# Fitting a nanobody to a helical face of a gag domain

Exposed leucines and aromatic rings lie among charged and polar groups on this largely helical site, so a binder must cover greasy surface without stranding hydrogen-bonding partners. The target is a retrotransposon gag domain-containing protein from Austropuccinia psidii MF-1, and the binder is a nanobody. Every structure and binding effect here is a computed prediction, not a measurement.

Target: MKAPECLDGTQPFKVRNFIQSCQLIFHNDPEKFSQDRNKVLYATSFLIDRTAKWIEPYLSNLTNQDPNYLLNSWKLFQSQLSTSFGDPNEVRKAEEELDSLRMEEGGHVSLYISFFRSLVS

Starting nanobody: QVQLVESGGGLVQAGGSLRLSCAASGFTGDPLLTAWYRQAPGKEREWVAAIFLIGDNIKYADSVKGRFTISRDNAKNTVYLQMNSLKPEDTAVYYCYVVDDRPYWGQGTQVTVSA

Computed backbone of the complex, before any changes:
Amino acid sequence: MKAPECLDGTQPFKVRNFIQSCQLIFHNDPEKFSQDRNKVLYATSFLIDRTAKWIEPYLSNLTNQDPNYLLNSWKLFQSQLSTSFGDPNEVRKAEEELDSLRMEEGGHVSLYISFFRSLVS
Amino acid sequence: QVQLVESGGGLVQAGGSLRLSCAASGFTGDPLLTAWYRQAPGKEREWVAAIFLIGDNIKYADSVKGRFTISRDNAKNTVYLQMNSLKPEDTAVYYCYVVDDRPYWGQGTQVTVSA
């Protein structure tokens, strides 16, 4: 499985592809990526320039165990990477499309929405 | 069985140099991250430097930039911390920290820099 391209933060359209590439890698090695921290550290290995500067303050506290700390949540990492460097129109369009669909129980639909956003290339 | 062995610590005068080594064994692949931490008496443990899975991605704490260099020898599964221009405030126990399937800590090596 090919490693993701390095992400320098200058091309917003590449953020979604970067996240999807990481998730394919995680899927192919679920034992190594059973914890979100390993997912975020893997992705961090490919951050350069602007994205490296963005994550750098969090690297000063690699032993932080707070589940709301950026390095400890793949969901939070994706969200903040997309907000900071991604295409805001893609997120808004995906939300508009999902709003037009009928919703089942919130928990199942919420997982589906997250999974759909993370897999669509 | 995972083992981390730090070495290279010692007593040195200010302005001197030391090279720390962290030899890793028992890992089945390349670690996601190897880092050095240090802890001075009465202080919290602080990060010093890190080298990621891709060896070109290296980060340093501001207090050591330009003086310390982290490097990796993949053939020996060893990460080095070259410490130059040492200052008394660099005195601490230095710990190797490796993330593979989970985090692992070495037992530490003492570095003492006399004025």

Numbering runs sequentially along each chain, not by an antibody scheme. Mutations are always in the binder, and each variant is made from, and compared with, the working design, the best so far.

## The CDR loops along the helical face

The predicted effect of L32→R/F52→T/I54→S/R102→L on binding is strongly unfavorable. In the starting design, binder L32, F52 and I54 cover target Y42, L59 and F46, respectively, while R102 only grazes the target. Making all three polar plausibly strips away that packing, but the variant has no reliable pose to confirm it.

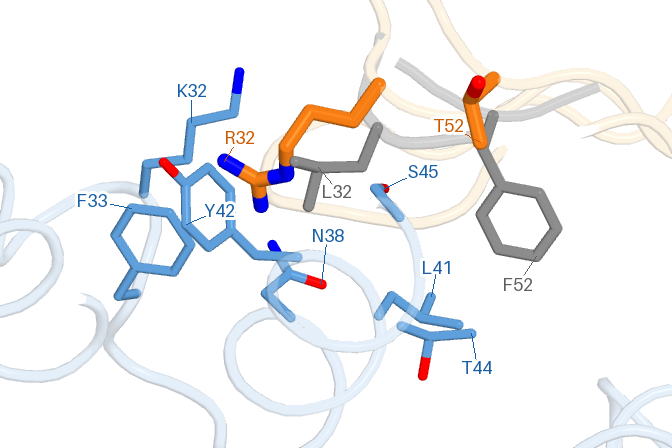
L32→R and F52→T, superposed on the earlier pose near target Y42 and S45, with old side chains gray, new ones orange and target residues blue. Only one of the repeated predictions is pictured each time, with dashes for its possible hydrogen bonds; a bond that most other predictions lack is treated as absent in the text.

Modelled with the target, I54→P/G55→I/N57→R/V99→I seems a weaker binder. It alters the CDR2 stretch where N57 hydrogen-bonds to the backbone of target T44 and S45. Bulky newcomers might crowd that close approach, though the docking is too uncertain to say.

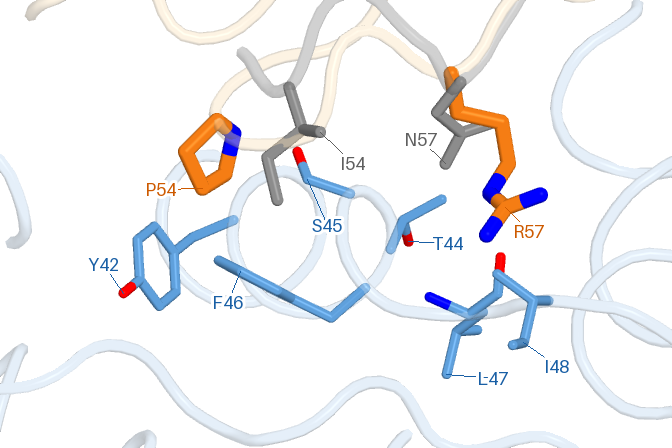
N57→R and I54→P, superposed on the earlier pose near target S45 and F46.

Carrying F52→S/L53→R/Y97→Q, the modelled complex appears far less stable. The original residues rest on target L59, Y42 and T63, respectively. No clear pose emerges, and losing two rings and a leucine at once is a likely cause.

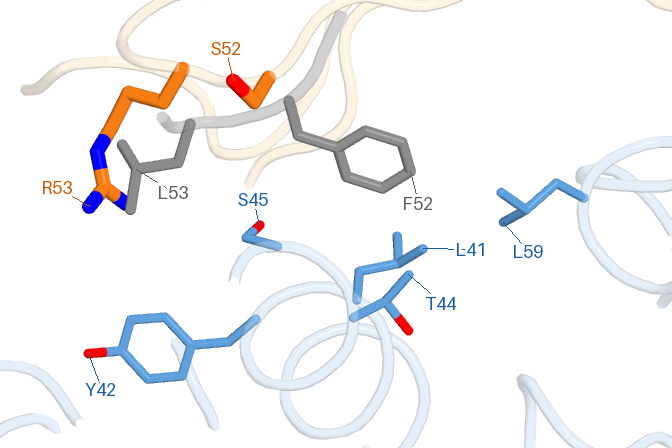
F52→S and L53→R, superposed on the earlier pose near target Y42 and L59.

Y97→W/D100→E makes for a worse predicted binder. Binder Y97 lies against target T63, and D100 forms a salt bridge with target K32. Both mutations keep the chemistry but add size, so fit may be the problem; the new contacts are unresolved.

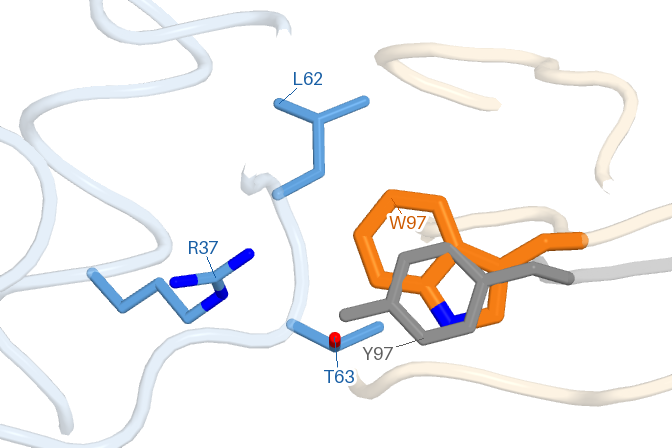
Y97→W beside target R37, L62 and T63.

L32→I/N57→D/V99→R is expected to hinder binding severely. It puts charges where binder N57 meets target backbone and V99 meets target L41. Either could be costly to bury, but without a dependable pose I cannot separate them from the milder L32→I.

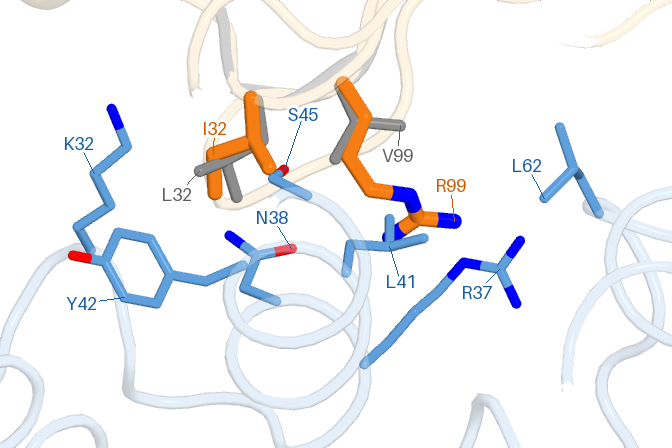
L32→I and V99→R, superposed on the earlier pose near target N38 and L41.

Following F52→L/L53→E/G55→L/D100→G, the target should be bound much worse, according to the prediction. Binder D100 gives up the carboxylate that pairs with target K32, and a charge replaces the leucine on target Y42. Both are plausible costs in a complex that cannot be placed reliably.

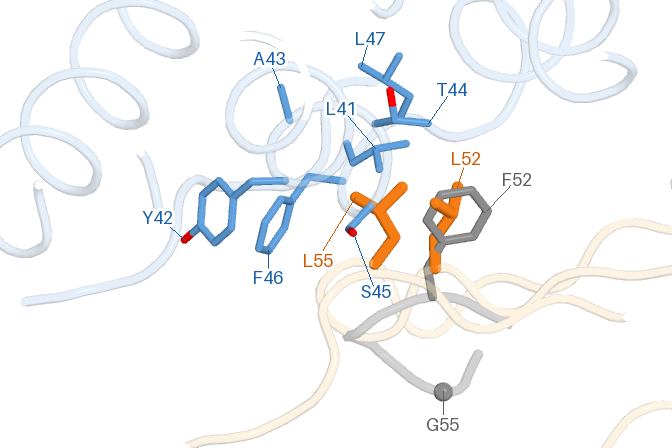
F52→L and G55→L, superposed on the earlier pose near target S45 and F46.

For L32→T/N57→T/D101→V, the computed effect is unfavorable. Threonine is shorter than either residue it replaces, so it may reach neither target Y42 from position 32 nor the target backbone from 57. Binder D101 bonds to target N38 through backbone, and the uncertain pose leaves its role open.

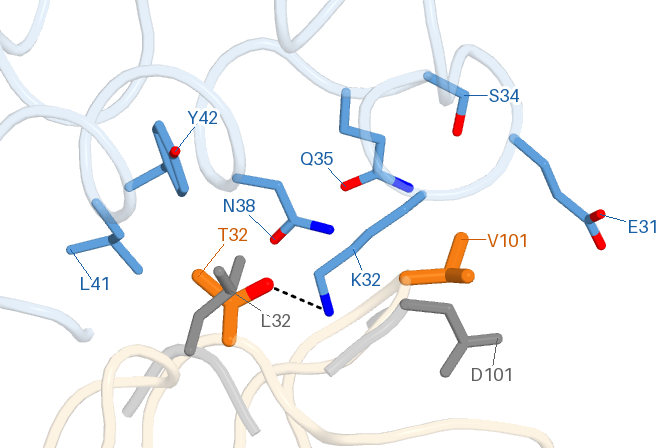
L32→T and D101→V near target K32, N38 and Y42.

The L33→I/F52→R/I54→T/K59→R variant models as a much weaker binder. Binder L33 sits on target L41 and L62, and both F52 and K59 touch target L59. Arginine seems a poor substitute for the ring there, although four mutations and no settled pose prevent assigning blame.

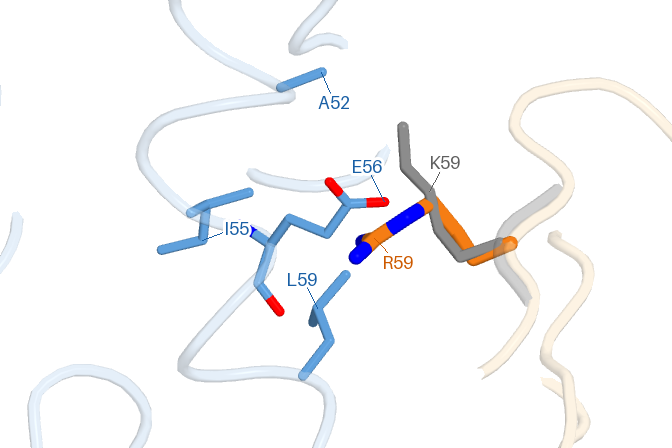
K59→R, superposed on the earlier pose near target E56 and L59.

With L53→E/V99→I, the predicted complex looks less stable. Binder V99, on target L41, gains only a methylene, whereas L53, on target Y42, becomes an acid. I suspect the acid, but there are no trustworthy new contacts to check.

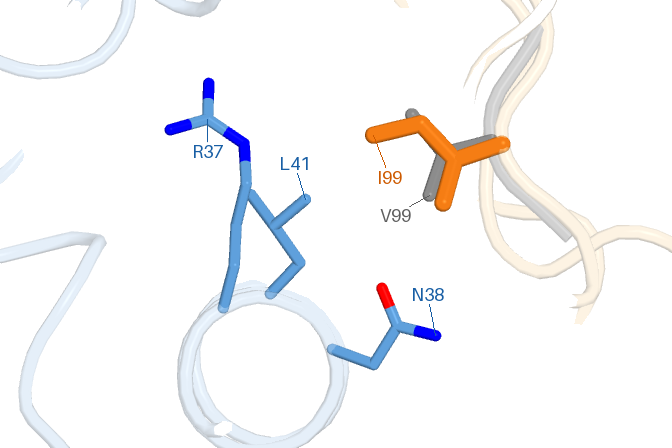
V99→I beside target R37, N38 and L41.

L32→N/L53→R/N57→M/Y97→S yields a far worse binder in the prediction. Both binder leucines covering target Y42 turn polar, and the ring on target T63 disappears. Lost packing would be a reasonable explanation, though the docking is again undetermined. The starting sequence remains the working design.

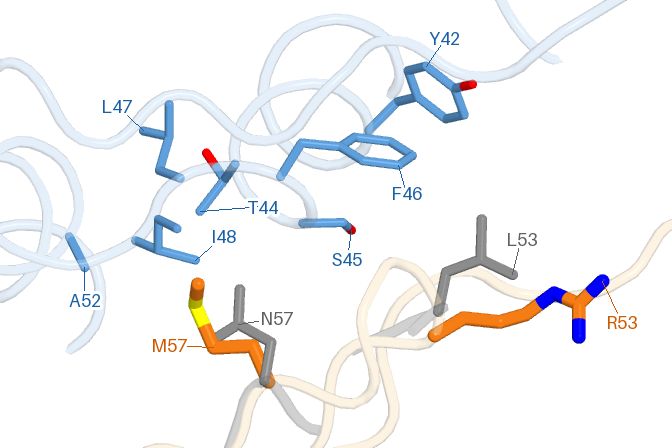
N57→M and L53→R, superposed on the earlier pose near target Y42 and S45.

## CDR2 and its neighbors around target S45

F52→L/I54→P/V99→I is predicted to help binding. Binder L52 keeps the old contacts and adds target L41, P54 touches Y42 as well as F46, and I99 reaches R37 alongside L41. The unchanged binder G55 gains a backbone hydrogen bond to target S45, perhaps because proline reshapes the loop. Each of these mutations has appeared in a losing variant, so the combination evidently matters. All three enter the working design.

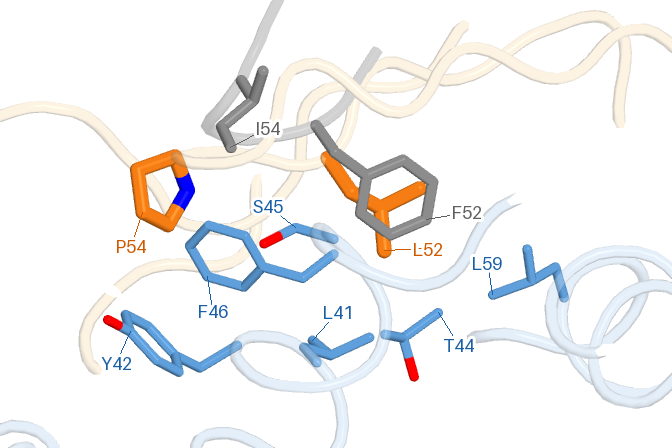
F52→L and I54→P against target L41, Y42 and F46.

After L32→I/L52→F/D56→P/N57→L, the target is expected to be bound far better. Binder P56 rests on target C6, where the aspartate merely brushed S45. L57 gives up asparagine's bonds to the backbone of target T44 and L47, but packs against T44 and S45 and pairs backbone to backbone with S45.

The restored F52 keeps leucine's partners, I32 trades target Y42 for L41, and binder K59 gains a salt bridge to target E56. A stiffer, more hydrophobic CDR2 may explain the gain, though no mutation is isolated. All four carry forward.

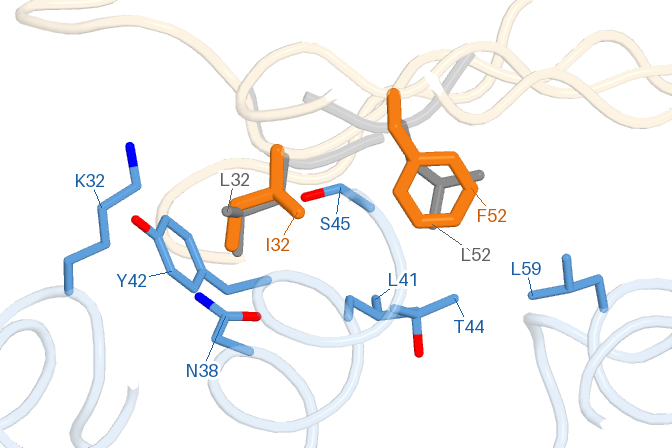
L52→F and L32→I near target L41, S45 and L59.

## The charged rim and CDR3

The computed effect of D30→H/K59→L is roughly null. Binder H30 loses the backbone hydrogen bond to target K32. Leucine at 59 forfeits the salt bridge but still lies against target E56 and L59, while binder Y37 and Y97 gain packing on target L62. Either those polar bonds contribute little or the packing compensates. The working design stays unchanged.

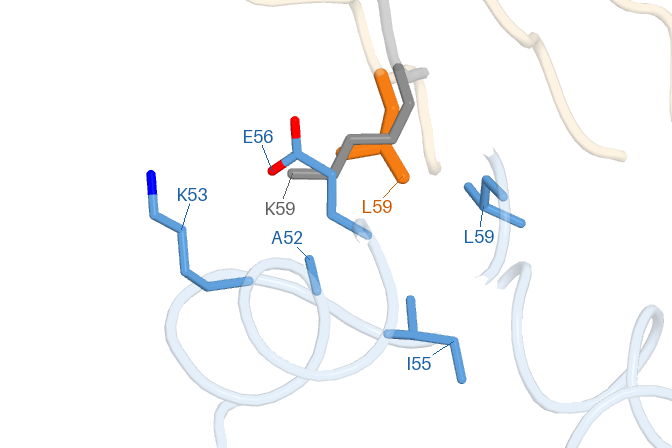
K59→L beside target A52, E56 and L59.

In the modelled complex, I99→F/P103→E seems a stronger binder. Binder F99 spans target L41 and R37, where isoleucine now touches only L41, and E103 hydrogen-bonds to target Q65 from a previously idle position. Binder Y97 also gains a hydrogen bond to target R37. CDR1 lets go of target K32, with I32 also leaving N38 for Y42. The CDR3 gains apparently outweigh those losses, and both mutations are kept.

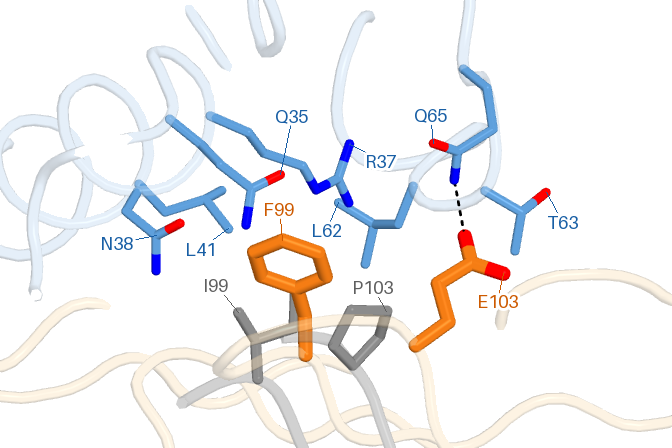
I99→F and P103→E near target R37, L41 and Q65.

Bearing L53→Y/G55→I/Y97→M/F99→A, the complex is predicted to be far less stable. Methionine cannot reproduce binder Y97's hydrogen bonds to target R37 and the L62 backbone, and alanine leaves little to cover L41. Isoleucine at 55 could also distort the turn beside target S45. With no credible pose, these remain inferences.

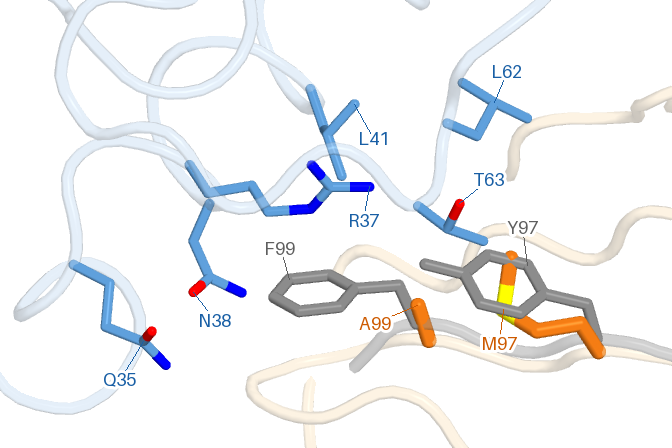
F99→A and Y97→M, superposed on the earlier pose near target R37, L41 and T63.

G55→R/F99→H/D101→E makes a much worse predicted binder. Histidine brings a polar ring to target L41 and R37, and the other mutations hit residues making backbone hydrogen bonds to target S45 and Q35. Any of these could hurt, and the pose is too uncertain to choose.

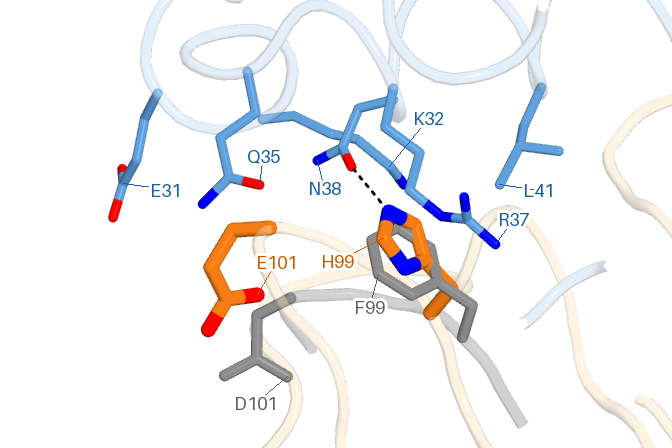
F99→H and D101→E near target Q35, R37 and L41.

## The whole interface

The best design carries L32→I/I54→P/D56→P/N57→L/V99→F/P103→E relative to the start. It is predicted to bind far better, with a confidently modelled interface.

Final nanobody: QVQLVESGGGLVQAGGSLRLSCAASGFTGDPILTAWYRQAPGKEREWVAAIFLPGPLIKYADSVKGRFTISRDNAKNTVYLQMNSLKPEDTAVYYCYVFDDREYWGQGTQVTVSA

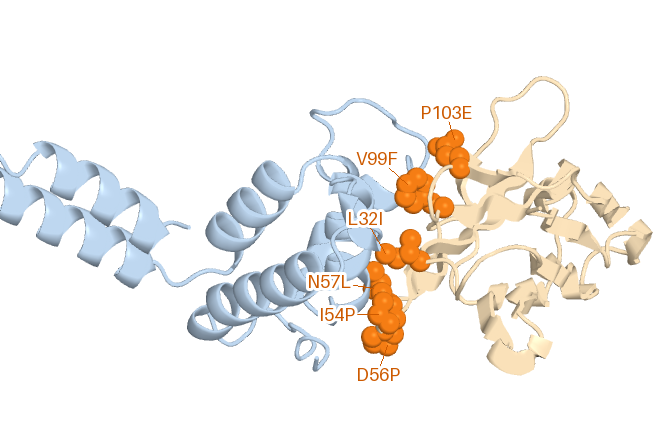
The final complex, with the target pale blue, the binder pale orange and side chains that differ from the start as orange spheres.

The predictions favor hydrophobic cover along the helical face: binder I32, L33 and F99 around target L41, phenylalanine or leucine at 52 against target L59, and framework W47 and W105 on target L59 and T63. In CDR2 they favor prolines at 54 and 56 and leucine at 57, with G55 and L57 making backbone hydrogen bonds to target S45.

At the edges, the favored polar partners are binder Y97 for target R37, Y37 and Y97 for the target L62 backbone, and E103 for target Q65. Binder K59's salt bridge to target E56 appears dispensable.

The models argue against polar residues at 32, 52 and 99, charges at 53, bulk at 55, and replacing Y97. Those warnings all come from combined mutations, so they apply more firmly to the combinations than to any single residue.